The target is 2-amino-4-hydroxy-6-hydroxymethyldihydropteridine pyrophosphokinase from unclassified Bacteroidota.

Target sequence: MKKYYLLLGSNIGNSINVINKCIEEIENNVGVILNRSSFYISEPWGFSSNNMFYNIAIEIASLLKPEDLLEYIKNIELANGRIKNETQWSDRIIDIDILFIDNMIINTPNLTVPHKLLHKRMFVLKPLSQIAGELIHPIFNQNINSLLKECDDKSNVKKLITPNI

Starting nanobody, numbered sequentially along its chain: DVQLQASGGGSVQAGGSLRLSCVASQNITDADALGWYRQVPGSQRERVALILEDKTYYAGSVEGRFTISRDNAKNSIYLQMNNLKPEDSAVYYCRAIITGIYWGQGTQVTVSS

The predicted pose of the binder on its target:
Amino acid sequence: MKKYYLLLGSNIGNSINVINKCIEEIENNVGVILNRSSFYISEPWGFSSNNMFYNIAIEIASLLKPEDLLEYIKNIELANGRIKNETQWSDRIIDIDILFIDNMIINTPNLTVPHKLLHKRMFVLKPLSQIAGELIHPIFNQNINSLLKECDDKSNVKKLITPNI
Amino acid sequence: DVQLQASGGGSVQAGGSLRLSCVASQNITDADALGWYRQVPGSQRERVALILEDKTYYAGSVEGRFTISRDNAKNSIYLQMNNLKPEDSAVYYCRAIITGIYWGQGTQVTVSS
């Protein structure tokens, strides 16, 4: 099986429940949840929404190939919500990003791994560092803890002290 | 296609024990993952116990009370459940990851107070 690191995010509706439902679907139909971070809460990037963002990072093991996993998570996104055409890009019912696949480097039109922006965003690095701080980024040859320390994103990203269910 | 047949459920008083069995139609020696899950009606399915890469993992609610094991010669997965509590009442499902994800049909466990 391959190890995948995913970031789940939501800022519309009951975000924690939507995210937890998606994690269950992944456990049931994709593979095994190996680890999960706490939830992290942050203000919307660019201030285009009044809704706070919720993020969680998960580590999974799966038999799916990268392209098949990508297709499955896109189907989860469609099944669990609608993207409002009139909302600005910041409003999301559920968004699922692939951050890493083992130590692979993938550059296709549909999939970039490691995720292009993960090292530039606190809402990615904070939850990811909680479960994979020693993971080496195959392009930068640095672990996630080091990338977190160097990150210039000054966004206020707070760990939520609510129990994970 | 892999078929999983779960059995060993039943009714027991709190503090009692049960042993669940799951027989696979295919060799499980090279399985990537083997597990037991449970579900109460109206709730999400919960992972209870897992064998992954020769390591075992347990939900916090069953720690020290439940033991997952396997017998490769019998293509079987077991869950030994000790010191059962009413909150352990659920349908228990075995799962195997071999060439894909395969689920058993479940066995009911009922624990009375």
């Amino acid at each position: 099986m391959k190890k995948y690191y995913l970031l789940l995010g939501s800022n519309i509706g009951n975000s924690i429940n939507v995210i937890n439902k998606c994690i269950e679907e992944i456990e049931n139909n994709v593979g095994v949840i190996l680890n999960r971070s706490s939830f992290y809460i942050s203000e919307p990037w660019g201030f285009s929404s009044n809704n706070m963002f919720y993020n969680i990072a998960i580590e999974i093991a799966s038999l799916l190939k990268p392209e098949d996993l990508l297709e499955y998570i896109k189907n989860i996104e469609l099944a669990n919500g609608r993207i409002k055409n009139e909302t600005q890009w910041s409003d999301r019912i559920i968004d699922i990003d692939i951050l890493f696949i083992d130590n692979m480097i993938i550059n296709t039109p549909n999939l970039t791994v490691p995720h292009k922006l993960l090292h530039k965003r606190m809402f990615v690095l904070k939850p990811l560092s909680q479960i994979a701080g020693e993971l080496i980024h195959p392009i930068f040859n640095q672990n996630i803890n080091s990338l977190l320390k160097e990150c210039d994103d000054k966004s206020n990203v707070k760990k939520l002290i609510t129990p994970n269910i | 296609d892999v078929q999983l047949q779960a059995s060993g459920g039943g009714s027991v008083q709190a503090g009692g024990s049960l042993r669940l069995s799951c027989v696979a139609s295919q060799n499980i020696t090279d399985a990537d993952a083997l597990g037991w899950y449970r579900q109460v009606p109206g709730s999400q399915r919960e992972r209870v116990a897992l064998i992954l890469e020769d390591k075992t993992y347990y939900a916090g609610s069953v720690e020290g009370r439940f033991t997952i094991s396997r017998d490769n010669a019998k293509n079987s997965i077991y869950l030994q459940m000790n010191n059962l509590k009413p909150e352990d009442s659920a349908v228990y499902y075995c799962r195997a990851i071999i060439t894909g994800i395969y689920w058993g049909q479940g066995t009911q466990v009922t624990v009375s107070s």

Every structure and every gain, loss or tie described here is computed rather than measured.

Q: Imagine a mutant that differs from the starting binder only by I to V at position 97, where the CDR3 isoleucine rests against target G31 and L63. How would its affinity compare?

A: Much lower predicted affinity, so the starting binder remains the current lead. The mutant cannot be placed reliably on the target. Valine is one carbon smaller, which suggests that this spot needs filling.

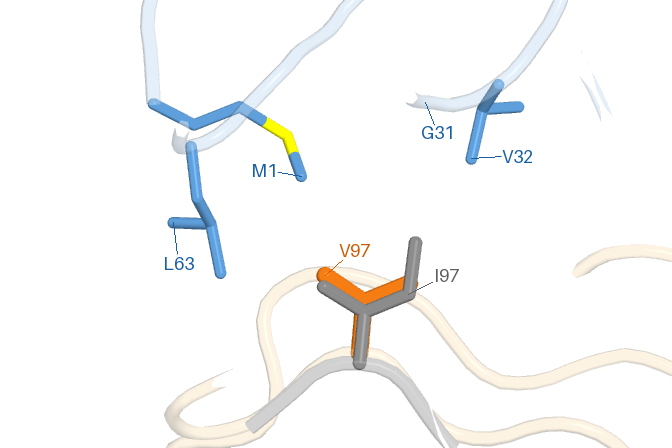
I to V at position 97, with the old side chain gray, the new one orange, and target M1, G31, V32 and L63 blue. In every panel, a dashed line is a polar contact in that particular model; the discussion ignores those that don't recur across predictions.

Q: Binder D54 in CDR2 makes no lasting contact with the target. Does D to S at position 54 favour binding or disfavour it?

A: Neither, the prediction suggests. Serine also stays out of contact, and the replacement is not kept.

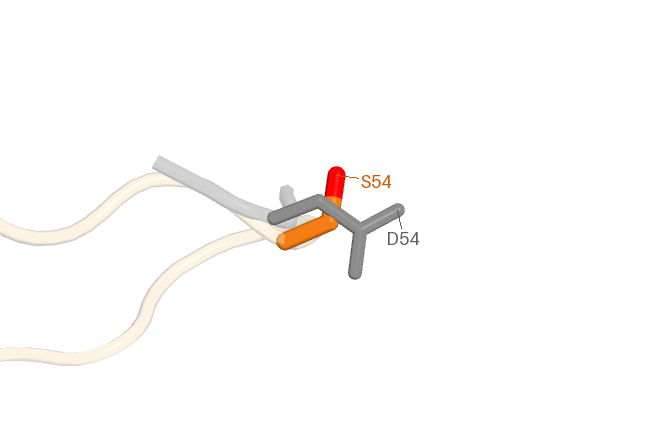
D to S at position 54, with no target residue near enough to draw.

Q: Binder L52 in CDR2 only grazes target M1 and L34. How would you tag L to T at position 52: better, worse or tie?

A: A predicted tie, so leucine stays. Threonine loses those faint contacts, while the backbone of binder R45 gains a hydrogen bond to target N28. The leucine probably contributes little.

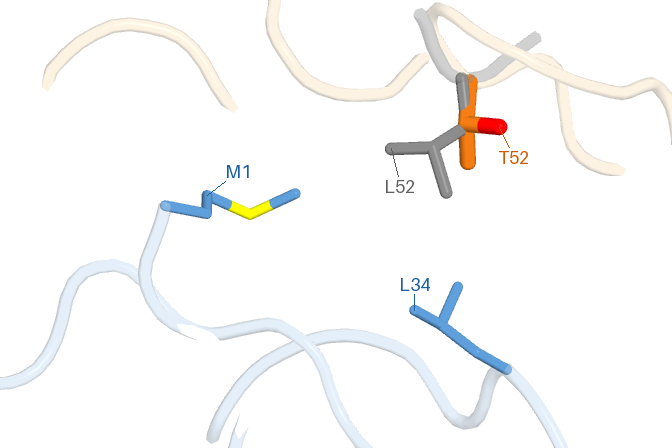
L to T at position 52, beside target M1 and L34.

Q: Picture the current lead with I to V at position 98, a CDR3 site that brushes target L63. How would its affinity compare?

A: Predicted affinity is roughly unchanged, and the lead stands. Valine keeps the same light touch, so the missing carbon seems unimportant here.

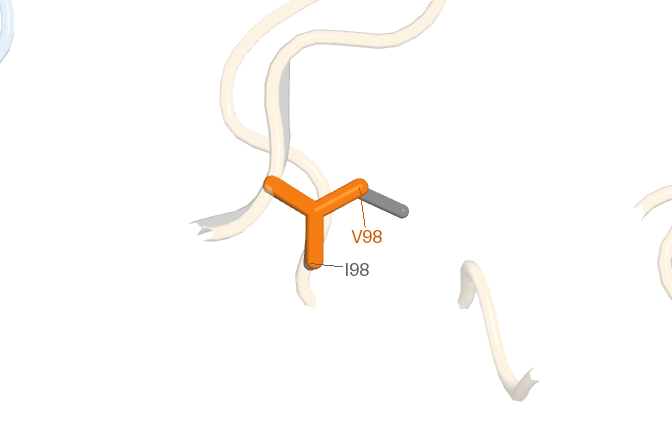
I to V at position 98, with no target residue near enough to draw.

Q: Binder D32 in CDR1 lies against target M1. Does D to N at position 32 favour binding or disfavour it?

A: It favours predicted binding, and this mutant becomes the current lead. Asparagine lies against M1 too, so the contacts do not explain the gain. A neutral amide may be easier to bury partly than a charged carboxylate.

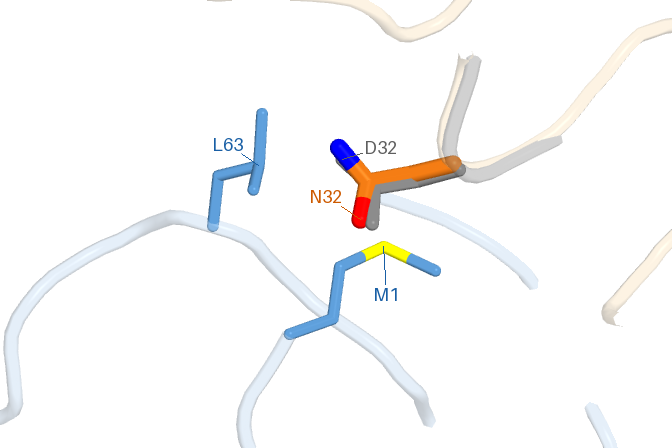
D to N at position 32, beside target M1 and L63.

Q: Binder G100 in CDR3 skims target L63. Is G to I at position 100 better, worse or a tie?

A: Worse, as computed, so glycine stays. Isoleucine still only skims L63, leaving no clear cause in the contacts. A bulky, beta-branched residue may strain the loop without adding useful packing.

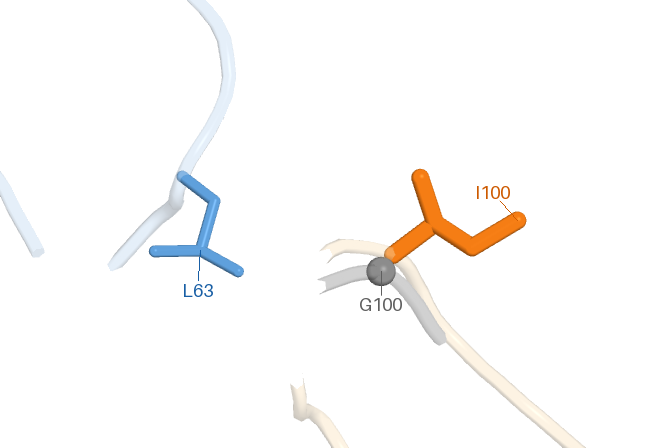
G to I at position 100, beside target L63.

Q: Binder R95 in CDR3 forms a salt bridge with target E27 and hydrogen bonds to the backbone of E27 and G31. How would affinity compare after R to K at position 95?

A: Comparable, by prediction, and arginine stays. Lysine preserves the salt bridge and hydrogen bonds, which suggests that either long, positive side chain serves. Elsewhere, binder I97 gains contact with target M1, while binder L50 loses target V32.

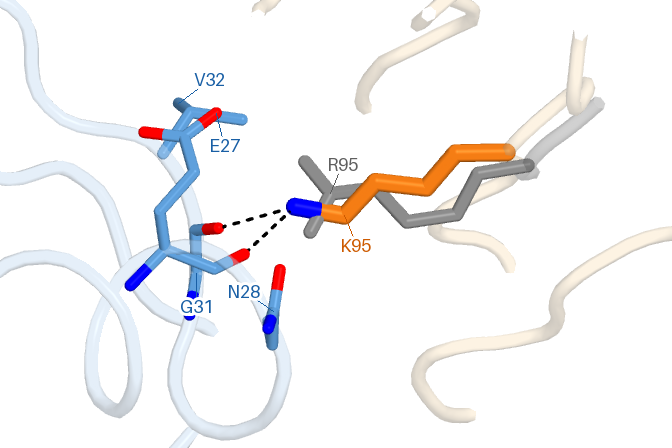
R to K at position 95, beside target E27, N28, G31 and V32.

Q: Binder I97 sits against target G31 and L63. Does I to L at position 97 favour binding or disfavour it?

A: It disfavours predicted binding, and the lead is unchanged. Leucine holds L63 but loses G31. It matches isoleucine in size but branches differently, so, taken with the valine result, both size and shape appear to matter.

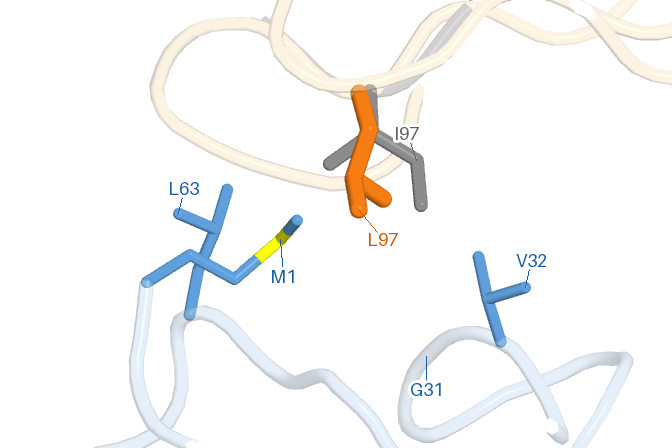
I to L at position 97, beside target M1, G31, V32 and L63.

Q: Binder R95 pairs with the charge of target E27 and bonds to the backbone of E27 and G31. Which tag fits R to E at position 95: better, worse or tie?

A: Far worse in the prediction, so arginine stays. No trustworthy bound arrangement emerges. Glutamate likely repels E27, and unlike arginine or lysine it cannot donate hydrogen bonds to backbone carbonyls.

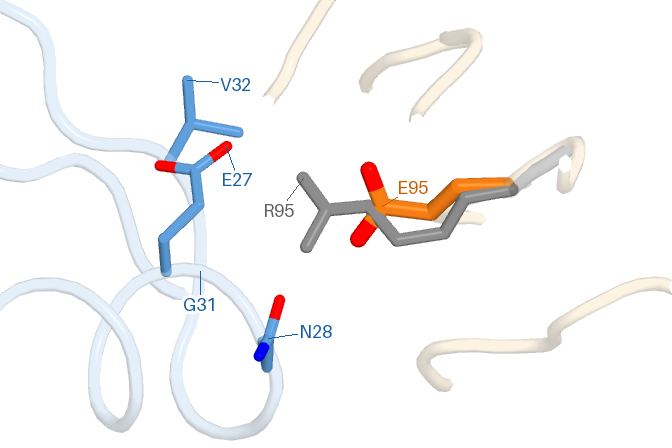
R to E at position 95, with the mutant laid onto the earlier design's pose beside target E27, N28, G31 and V32.

Q: Imagine the current lead with L to F at position 52, where leucine just reaches target M1 and L34. How would its affinity compare?

A: Higher predicted affinity, and this mutant, which also carries N32, becomes the current lead. Phenylalanine settles against target K3, V32, L34 and A61. Binder E53 gains a salt bridge with target K3, binder Q44 a hydrogen bond to the backbone of target K21, and the backbone of binder R45 one to target N28. The broad ring probably covers a largely nonpolar strand surface that leucine and threonine cannot span.

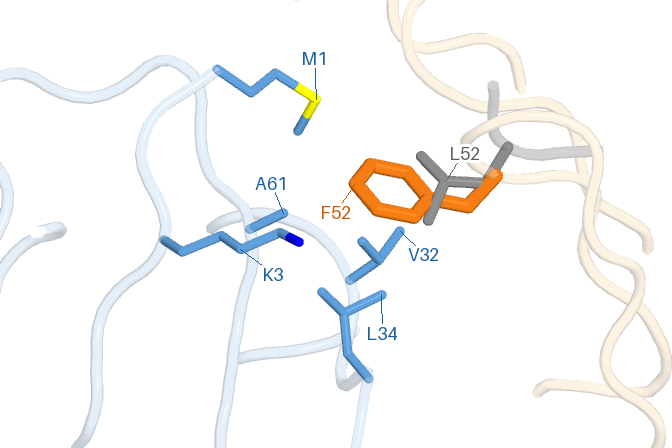
L to F at position 52, beside target M1, K3, V32, L34 and A61.

Q: Binder L50 in CDR2 leans on target V32. Does L to F at position 50 favour binding or disfavour it?

A: It strongly disfavours modelled binding, so leucine stays. Phenylalanine still meets V32, but binder Q44 loses its packing and hydrogen bond with target K21, and binder R45 loses its backbone bond to target N28. The ring may be too large for an already occupied space, shifting the binder.

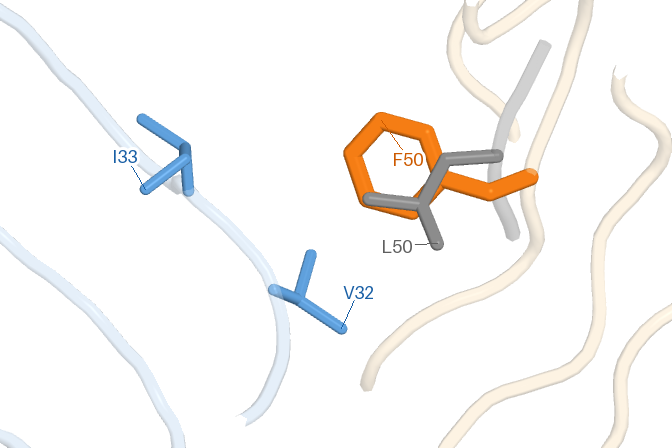
L to F at position 50, beside target V32 and I33.

Q: Binder A31 in CDR1 has no consistent contact with the target. Would you tag A to D at position 31 better, worse or tie?

A: Better, as predicted, and D31 joins N32 and F52 in the current lead. Aspartate itself only grazes target M1. Binder A33, F52 and Y57 gain contacts with target V32, M1 and L34, respectively, while binder N32 lets go of M1 and binder Q44 of target K21. The benefit may come from resettling the binder on the nonpolar patch.

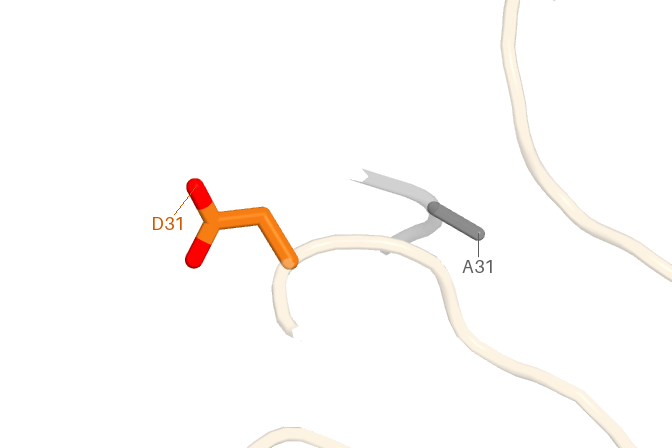
A to D at position 31, with the old binder laid onto the new pose and no target residue near enough to draw.

Q: Suppose the current lead takes T to D at position 99, a CDR3 site in glancing contact with target L63. How would its affinity compare?

A: Computed affinity is about the same, and threonine stays. Aspartate is just as peripheral to L63, so its charge can probably remain in water.

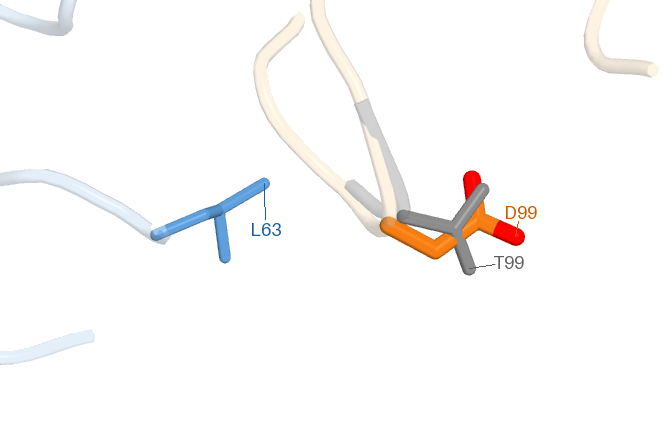
T to D at position 99, beside target L63.

Q: Binder G100 lightly touches target L63. Does G to A at position 100 favour binding or disfavour it?

A: Neither, by prediction, so glycine stays. Alanine makes the same faint contact. The loop seems to accept a methyl group more readily than the bulk of isoleucine.

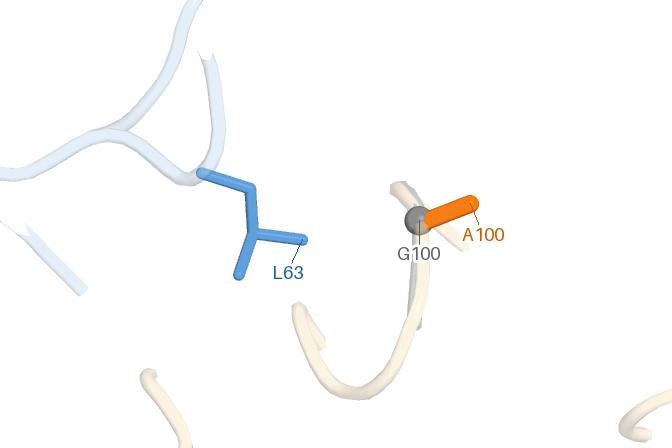
G to A at position 100, beside target L63.

Q: Binder I98 still brushes target L63 in the lead carrying D31, N32 and F52. Is I to V at position 98 better, worse or a tie in this setting?

A: A predicted tie, and isoleucine stays. Valine again makes only marginal contact with L63, consistent with a position at the edge of the interface.

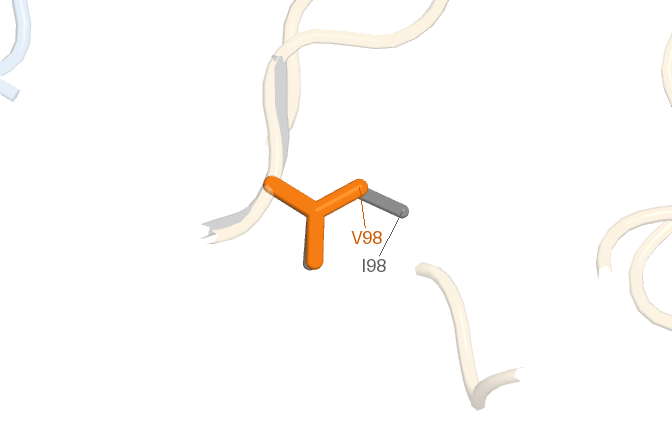
I to V at position 98, with no target residue close enough to show.

The best design combines A to D at position 31, D to N at position 32 and L to F at position 52. It is predicted to be far better than the start, and its interface is modelled with confidence.

Final sequence: DVQLQASGGGSVQAGGSLRLSCVASQNITDDNALGWYRQVPGSQRERVALIFEDKTYYAGSVEGRFTISRDNAKNSIYLQMNNLKPEDSAVYYCRAIITGIYWGQGTQVTVSS

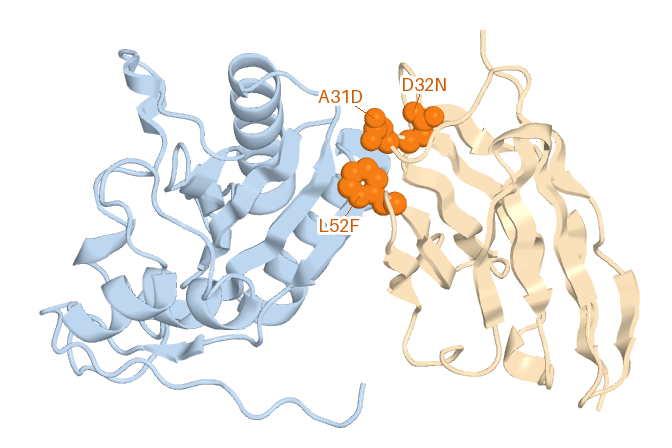
The whole final complex, with the target pale blue, the binder pale orange and the side chains that differ from the start as orange spheres.

Against this target, the predictions favour a binder that surrounds target E27 with positive charge and hydrogen bond donors. Binder Y37 hydrogen bonds to it, while R47 and R95 form salt bridges with it and also bond to the target's backbone. Lysine serves about as well as arginine at position 95.

They also favour closely fitted nonpolar side chains on the neighbouring surface. Binder I97 meets target M1, G31 and L63, and an aromatic F52 covers target M1, L34 and A61. Binder A33 and L50 meet target V32, and binder Y57 meets target L34. Around these, binder E53 pairs with target K3 and binder I101 rests on target N29. In CDR1, aspartate at 31 and asparagine at 32 are preferred, though their effects may be indirect.

The replacements tried at binder positions 54, 98 and 99 make little predicted difference. The ones the predictions advise against are glutamate at 95, valine or leucine at 97, phenylalanine at 50 and isoleucine at 100.